Designing a minibinder against a DUF4440 protein

The target is a DUF4440 domain-containing protein from Paracoccus, and the sequence shown may be just one domain of it.

Target sequence: MSDELWRLEQMWWTGGVAEALRHMAPNCIMVFPTAVLQGTEIAQSLSGVPRWDDLTMTDRRTAESDDVVVLSYRAEARRGSERPHRVRCSSCWVRLGGWRLICHQQTPV

The binder starts as this 73-residue helical design: MTLEEQLAQAEAFAEIAKRLRKKMLRARREEVKLRGGDEESVNPQYEQSINTAKSNRKELKAEARRLRAEIAA

A model of the two together, with the target as the first chain:
Amino acid sequence: MSDELWRLEQMWWTGGVAEALRHMAPNCIMVFPTAVLQGTEIAQSLSGVPRWDDLTMTDRRTAESDDVVVLSYRAEARRGSERPHRVRCSSCWVRLGGWRLICHQQTPV
Amino acid sequence: MTLEEQLAQAEAFAEIAKRLRKKMLRARREEVKLRGGDEESVNPQYEQSINTAKSNRKELKAEARRLRAEIAA
Repeated sequence: MSDELWRLEQMWWTGGVAEALRHMAPNCIMVFPTAVLQGTEIAQSLSGVPRWDDLTMTDRRTAESDDVVVLSYRAEARRGSERPHRVRCSSCWVRLGGWRLICHQQTPV
Repeated sequence: MTLEEQLAQAEAFAEIAKRLRKKMLRARREEVKLRGGDEESVNPQYEQSINTAKSNRKELKAEARRLRAEIAA
């Protein structure tokens, strides 16, 4: 159900590192303006960076096909005293027993 | 993924966090030296990374303990 995937998407931003890794495909790709990360590179990047305290997702859309769901949204995320992080995102989730994130991309706004 | 693969992943990522923390501690020490012992001028992101890596390692070791218990059950 798409409500579950939106909850998992929220958890992937704000949840603990162990829970995020439980819901990640081992070959997951993340695309940022400054880097593309895959697999263990994602774990390395998470190791020294605090999780987001808060995330608001607007302009939500879903595209579904069999065991694949793509989420699209505008994100505004905040942590500590930093200025808000604002990006447009797409995330691809695949059902492999349970749902796992396999792709995430952030586009500057 | 099998429980054994999940355990290996959690242990590997805990080790990554440990190594990052050690790397950042060394980098901070070197920057303090370059600044003549002035700890206040050192980039605060060193401490942020050090503390985050410590917290992440703790969480991942706890996850590994849960997985070992599940495998043994």

The site on the target centers on two stretches of helix and loop, G16 to P26 and T40 to P50, with R100 on a nearby strand. The binder meets it with helices 1 and 2. Each step mutates the best design so far, called the parent, and is compared with it. All structures and outcomes are computer predictions, unconfirmed by experiment.

What does Q9->R do in binder helix 1? It outperforms the starting design in silico and becomes the parent. The glutamine only grazes target L21, whereas the longer arginine lies against it and hydrogen bonds to the backbone of L21 and M24. Binder F13 also picks up target M24. These gains apparently outweigh the like charge of nearby target R100.

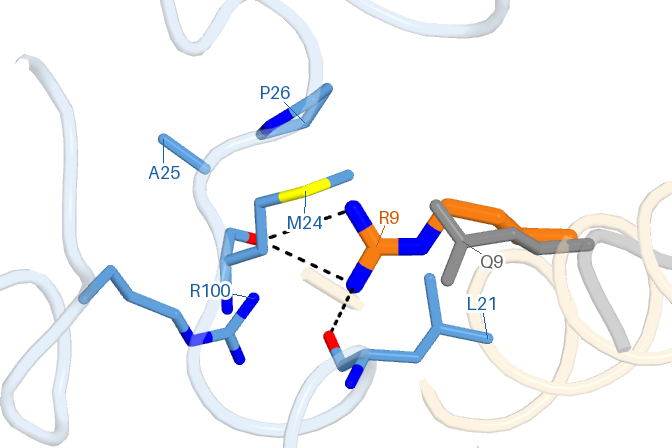
Q9->R beside target L21, M24, P26 and R100, with the old side chain gray, the new one orange and target residues blue. The close-ups each come from a single predicted structure, whose polar contacts are dashed; the discussion ignores those that don't recur across predictions.

How does E59->L fare in helix 2? It underperforms badly in silico and is dropped. The glutamate rests on target G16, V17 and A18 and hydrogen bonds to the backbone of V17 and A18. Leucine's side chain cannot accept hydrogen bonds, which may be why the binder can no longer be placed with confidence.

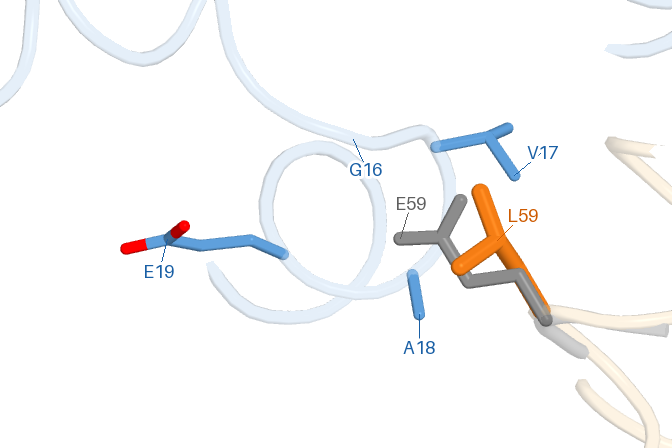
E59->L laid onto the parent's pose, near target G16, V17 and A18.

What about E63->K, one turn further along? The variant falls far below the parent in silico. Binder E63 touches target A18 and forms a salt bridge with R22. Lysine would turn that attraction into repulsion, a likely reason that no reliable binding arrangement emerges.

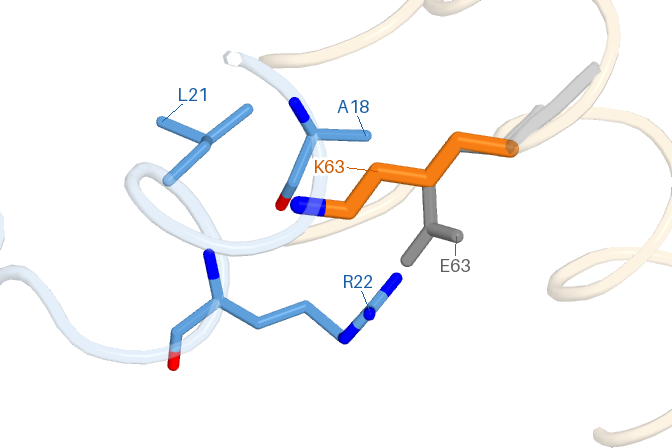
E63->K laid onto the parent's pose, near target A18, L21 and R22.

What happens with S49->P/E59->D/L60->I? The trio underperforms by a wide margin, and its placement is uncertain. In the parent, S49 hydrogen bonds to the backbone of target G48, and E59 and L60 meet target V17 and A18. Proline may distort the helix, aspartate has less reach, and isoleucine branches closer to the backbone, but their effects cannot be separated.

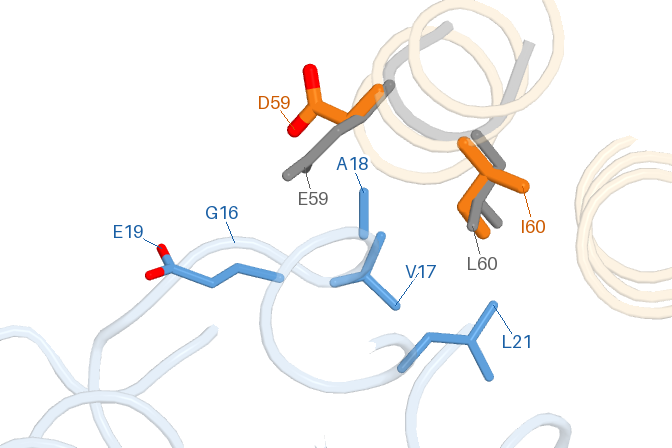
E59->D and L60->I laid onto the parent's pose, near target G16, V17, A18 and L21.

How does Q48->K compare? It underperforms in silico, so the parent stays. Binder Q48 leans on target P50, while the lysine finds no lasting partner, and binder F13 loses target M24. A neutral side chain may sit more comfortably against the proline ring than a charged one.

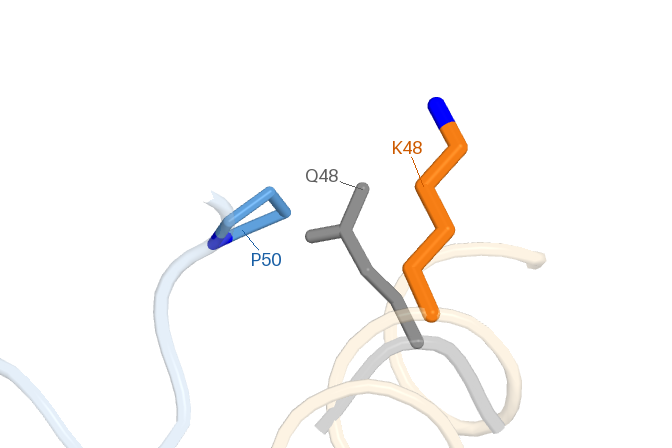
Q48->K beside target P50.

What comes of A17->V/L20->Y in helix 1? The pair greatly outperforms the parent in silico and is carried forward. Valine settles against target S47, which alanine hardly reaches, and the tyrosine extends from S47 to G48. Binder I16 gains target T40 and A43, although F13 loses T40 and S49 loses its hydrogen bond to G48. The larger side chains probably cover these small target residues better, but neither mutation can be credited alone.

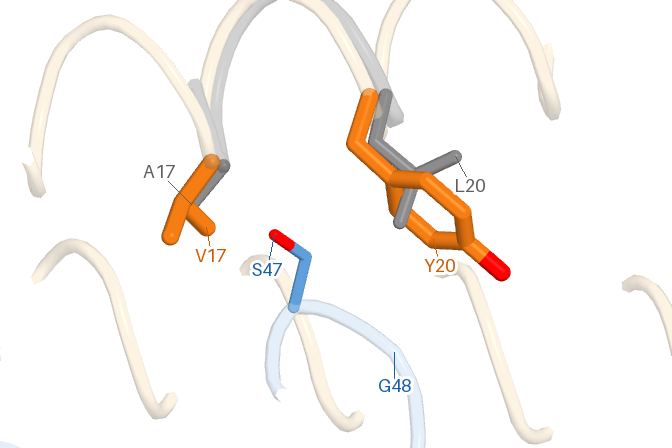
A17->V and L20->Y beside target S47 and G48.

How does A10->G/F13->I turn out? It underperforms heavily. The phenylalanine spans target V17, L21, A43 and L46, while isoleucine reaches only L21 and A43. Glycine gives up a faint touch on L21 and may loosen the helix. Binder R9 also stops packing on L21, and I16 on A43, suggesting a poorly filled hydrophobic patch.

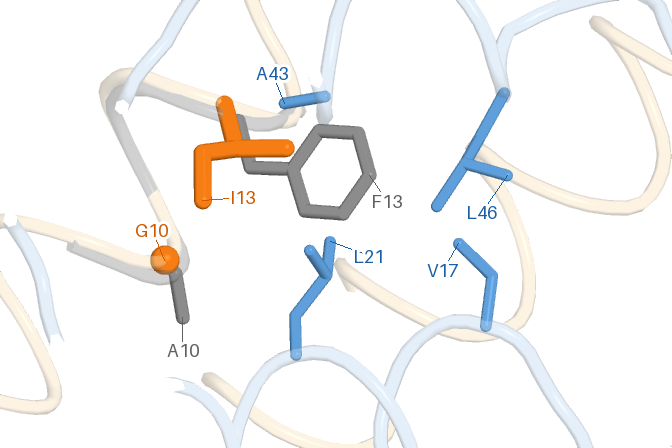
A10->G and F13->I near target V17, L21, A43 and L46.

What does the reversion R9->Q do now? It comes out about level in silico, and R9 is kept. Glutamine still lies on target L21 but lacks the backbone hydrogen bonds and the contact with P26. Binder F13 regains target T40, while L60 loses A18. Arginine's earlier advantage thus seems to depend on the rest of the interface.

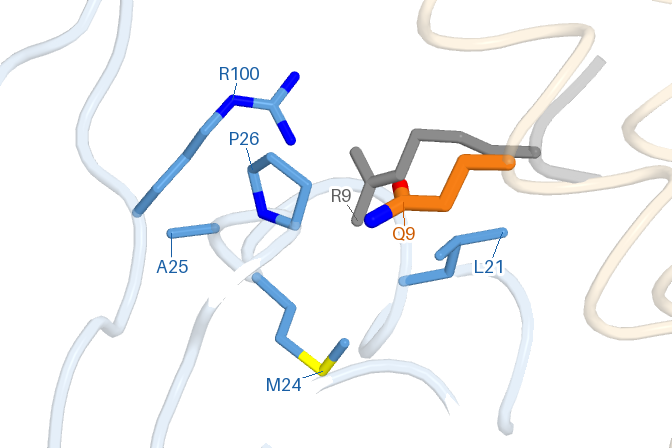
R9->Q beside target L21, M24, P26 and R100.

Where does M1->H/Q48->H/R66->L land? It lands far below the parent in silico. In the binder's opening loop, histidine keeps methionine's contact with target P26 but loses R100. H48 still rests on target P50, and L66 removes a positive charge near target R22. These modest contact changes do not explain so large a drop.

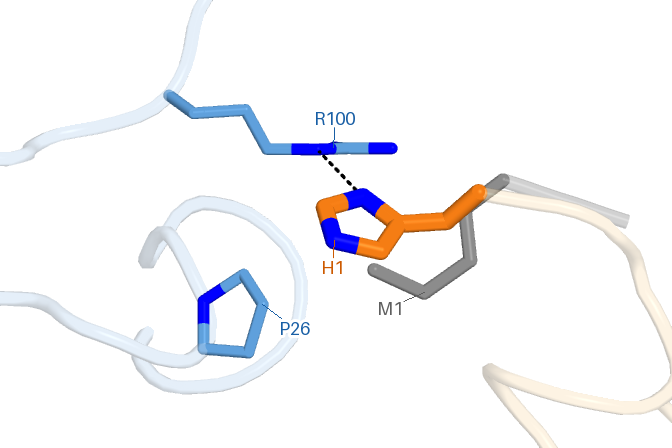
M1->H beside target P26 and R100.

What is the effect of R9->I/Y20->F/L60->S? The combination strongly underperforms. Isoleucine touches target L21 and R22 without arginine's hydrogen bonds, phenylalanine keeps tyrosine's partners, and serine loses leucine's hold on target V17 and A18. Smaller contacts shift elsewhere, some gained and some lost. Since glutamine also forgoes those hydrogen bonds at little cost, position 60 is a reasonable suspect, though an unproven one.

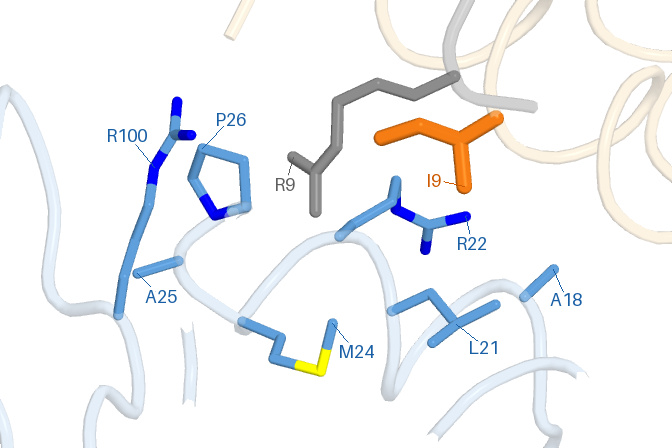
R9->I beside target L21, R22, M24, P26 and R100.

And Q6->E/F13->Y/P44->K? This set outperforms in silico and becomes the parent. Binder position 6, previously without a stable partner, now forms a salt bridge with target R100. Y13 keeps target L21 and A43 but not V17 or L46, and R9 stops packing on L21. Binder position 44 stays clear of the target, though replacing proline could steady helix 2. The salt bridge is a plausible contributor, but it is not tested alone.

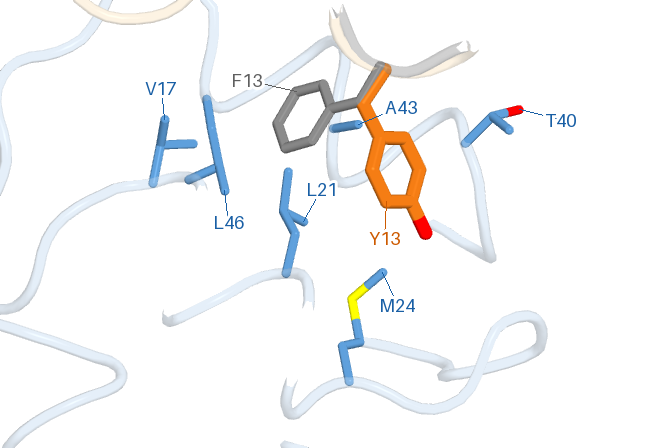
F13->Y among target V17, L21, M24, T40, A43 and L46.

What follows from S49->A? The variant roughly matches the parent in silico and is not kept. Serine by now only brushes target G48, as does alanine, so its hydroxyl appears dispensable.

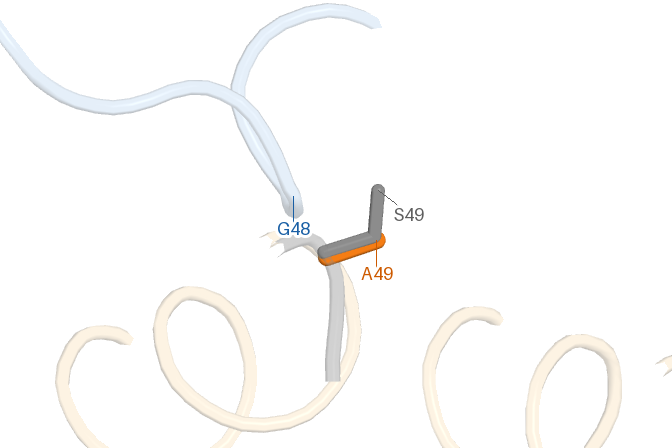
S49->A beside target G48.

How does R9->W/L60->M perform? It underperforms severely. Tryptophan lies against target P26 and T40, giving up arginine's hydrogen bonds to the backbone of L21, R22 and M24. Methionine keeps target V17 and A18 and adds L21. The bulky ring or the more flexible methionine could be responsible, and the new contacts evidently do not compensate.

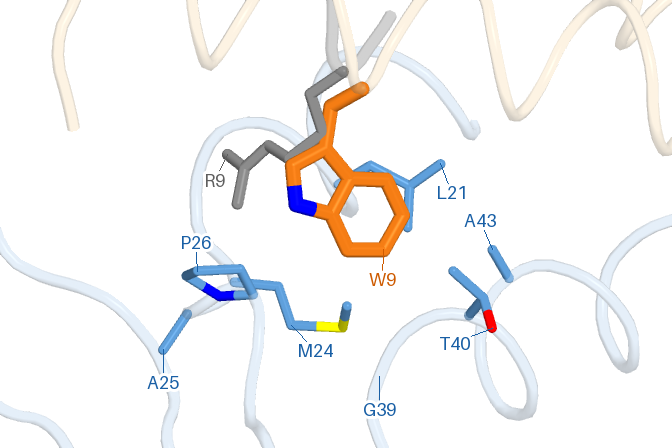
R9->W near target L21, M24, P26 and T40.

What does E59->Y give? It gives a large drop in silico. Tyrosine scarcely reaches target A18, the glutamate's backbone hydrogen bonds disappear, and binder R9 loses target P26. As with leucine, the likely cause is the missing carboxylate, which suits the exposed backbone NH groups at the start of a target helix.

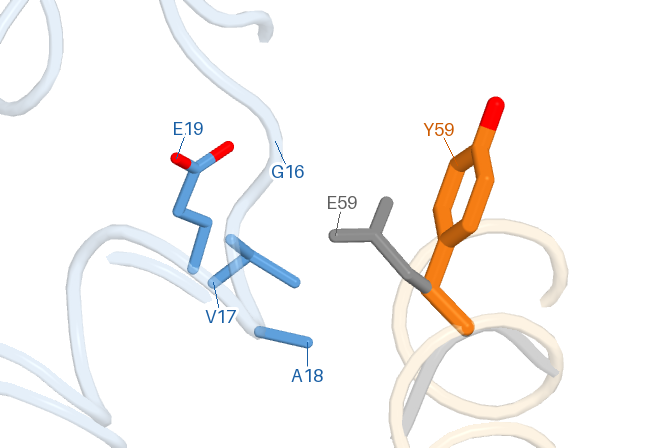
E59->Y beside target G16, V17 and A18.

What does R66->L do on its own? It performs about the same as the parent, which stays. Leucine removes the like charge near target R22 but makes no lasting contact. This suggests that the repulsion is minor, and that the histidines matter more in the earlier M1->H/Q48->H/R66->L result.

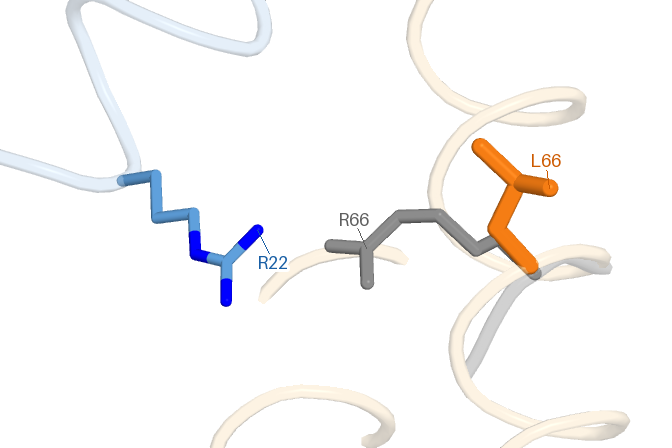
R66->L near target R22.

How does I16->E/L60->P fare? It underperforms sharply, with no dependable placement on the target. Binder I16 lies across target T40, A43 and Q44, and L60 covers target V17 and A18. Glutamate would put a charge into the first contact and proline could kink helix 2 at the second, so either might account for the loss.

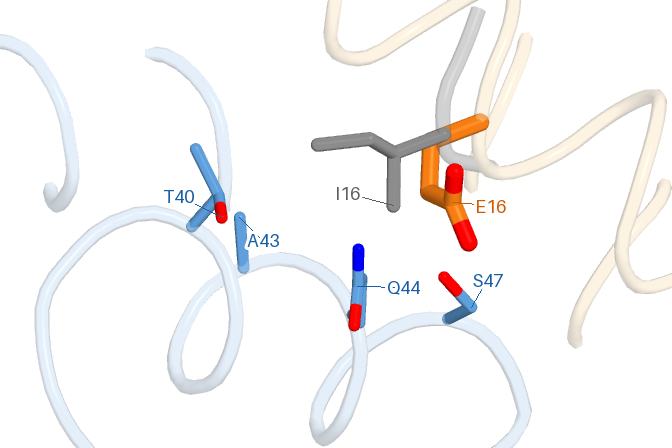
I16->E near target T40, A43, Q44 and S47.

What happens with Q48->H/N56->V? The pair trails the parent by a long way in silico, and its position on the target is unresolved. Binder N56 touches target V17 and hydrogen bonds to the backbone of L46 and S47, which valine's side chain cannot do. That is a plausible cause, but Q48->H, at the contact with target P50, also appears in an earlier poor variant and may share the blame.

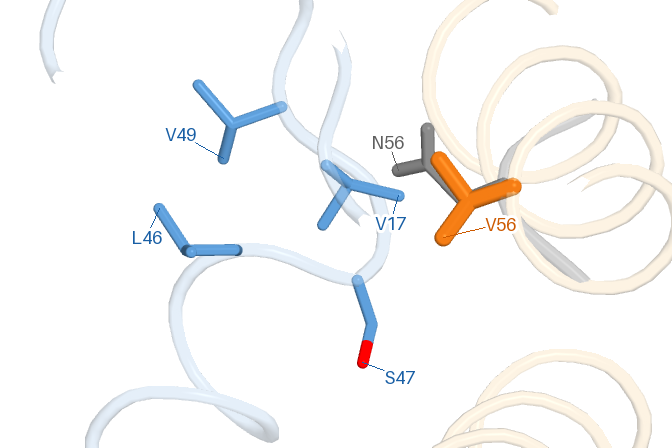
N56->V laid onto the parent's pose, near target V17, L46, S47 and V49.

The best design overall carries Q6->E/Q9->R/F13->Y/A17->V/L20->Y/P44->K. It far outperforms the starting design in silico, and its interface is predicted with confidence.

Final sequence: MTLEEELARAEAYAEIVKRYRKKMLRARREEVKLRGGDEESVNKQYEQSINTAKSNRKELKAEARRLRAEIAA

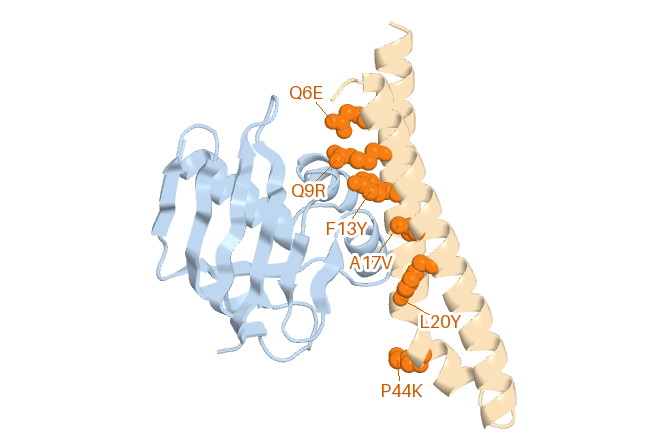
The final complex, with the target pale blue, the binder pale orange and the side chains that differ from the start as orange spheres.

On binder helix 2, the predictions favor precise polar partners. The clearest are E59, against the backbone of target V17 and A18, and E63, against target R22. N56 hydrogen bonds to the backbone of target L46 and S47, and the backbone of binder A53 also meets S47. L60 on target V17 and A18 and Q48 on target P50 look worth keeping, although L60, like N56, is only changed alongside other positions.

On binder helix 1, they favor broad packing: an aromatic ring at 13 over target L21 and A43, I16 across target T40, A43 and Q44, and V17 with Y20 over target S47 and G48. An acid at binder position 6 complements target R100, and position 9 accepts arginine or glutamine. Binder positions 49 and 66 tolerate alanine and leucine, respectively.

The predictions argue against leucine or tyrosine at binder position 59 and lysine at 63 or 48. Less certainly, because these mutations come in groups, they also disfavor large hydrophobic residues at 9, a smaller side chain at 13, a charge at 16, and new glycines or prolines in the contacting helices.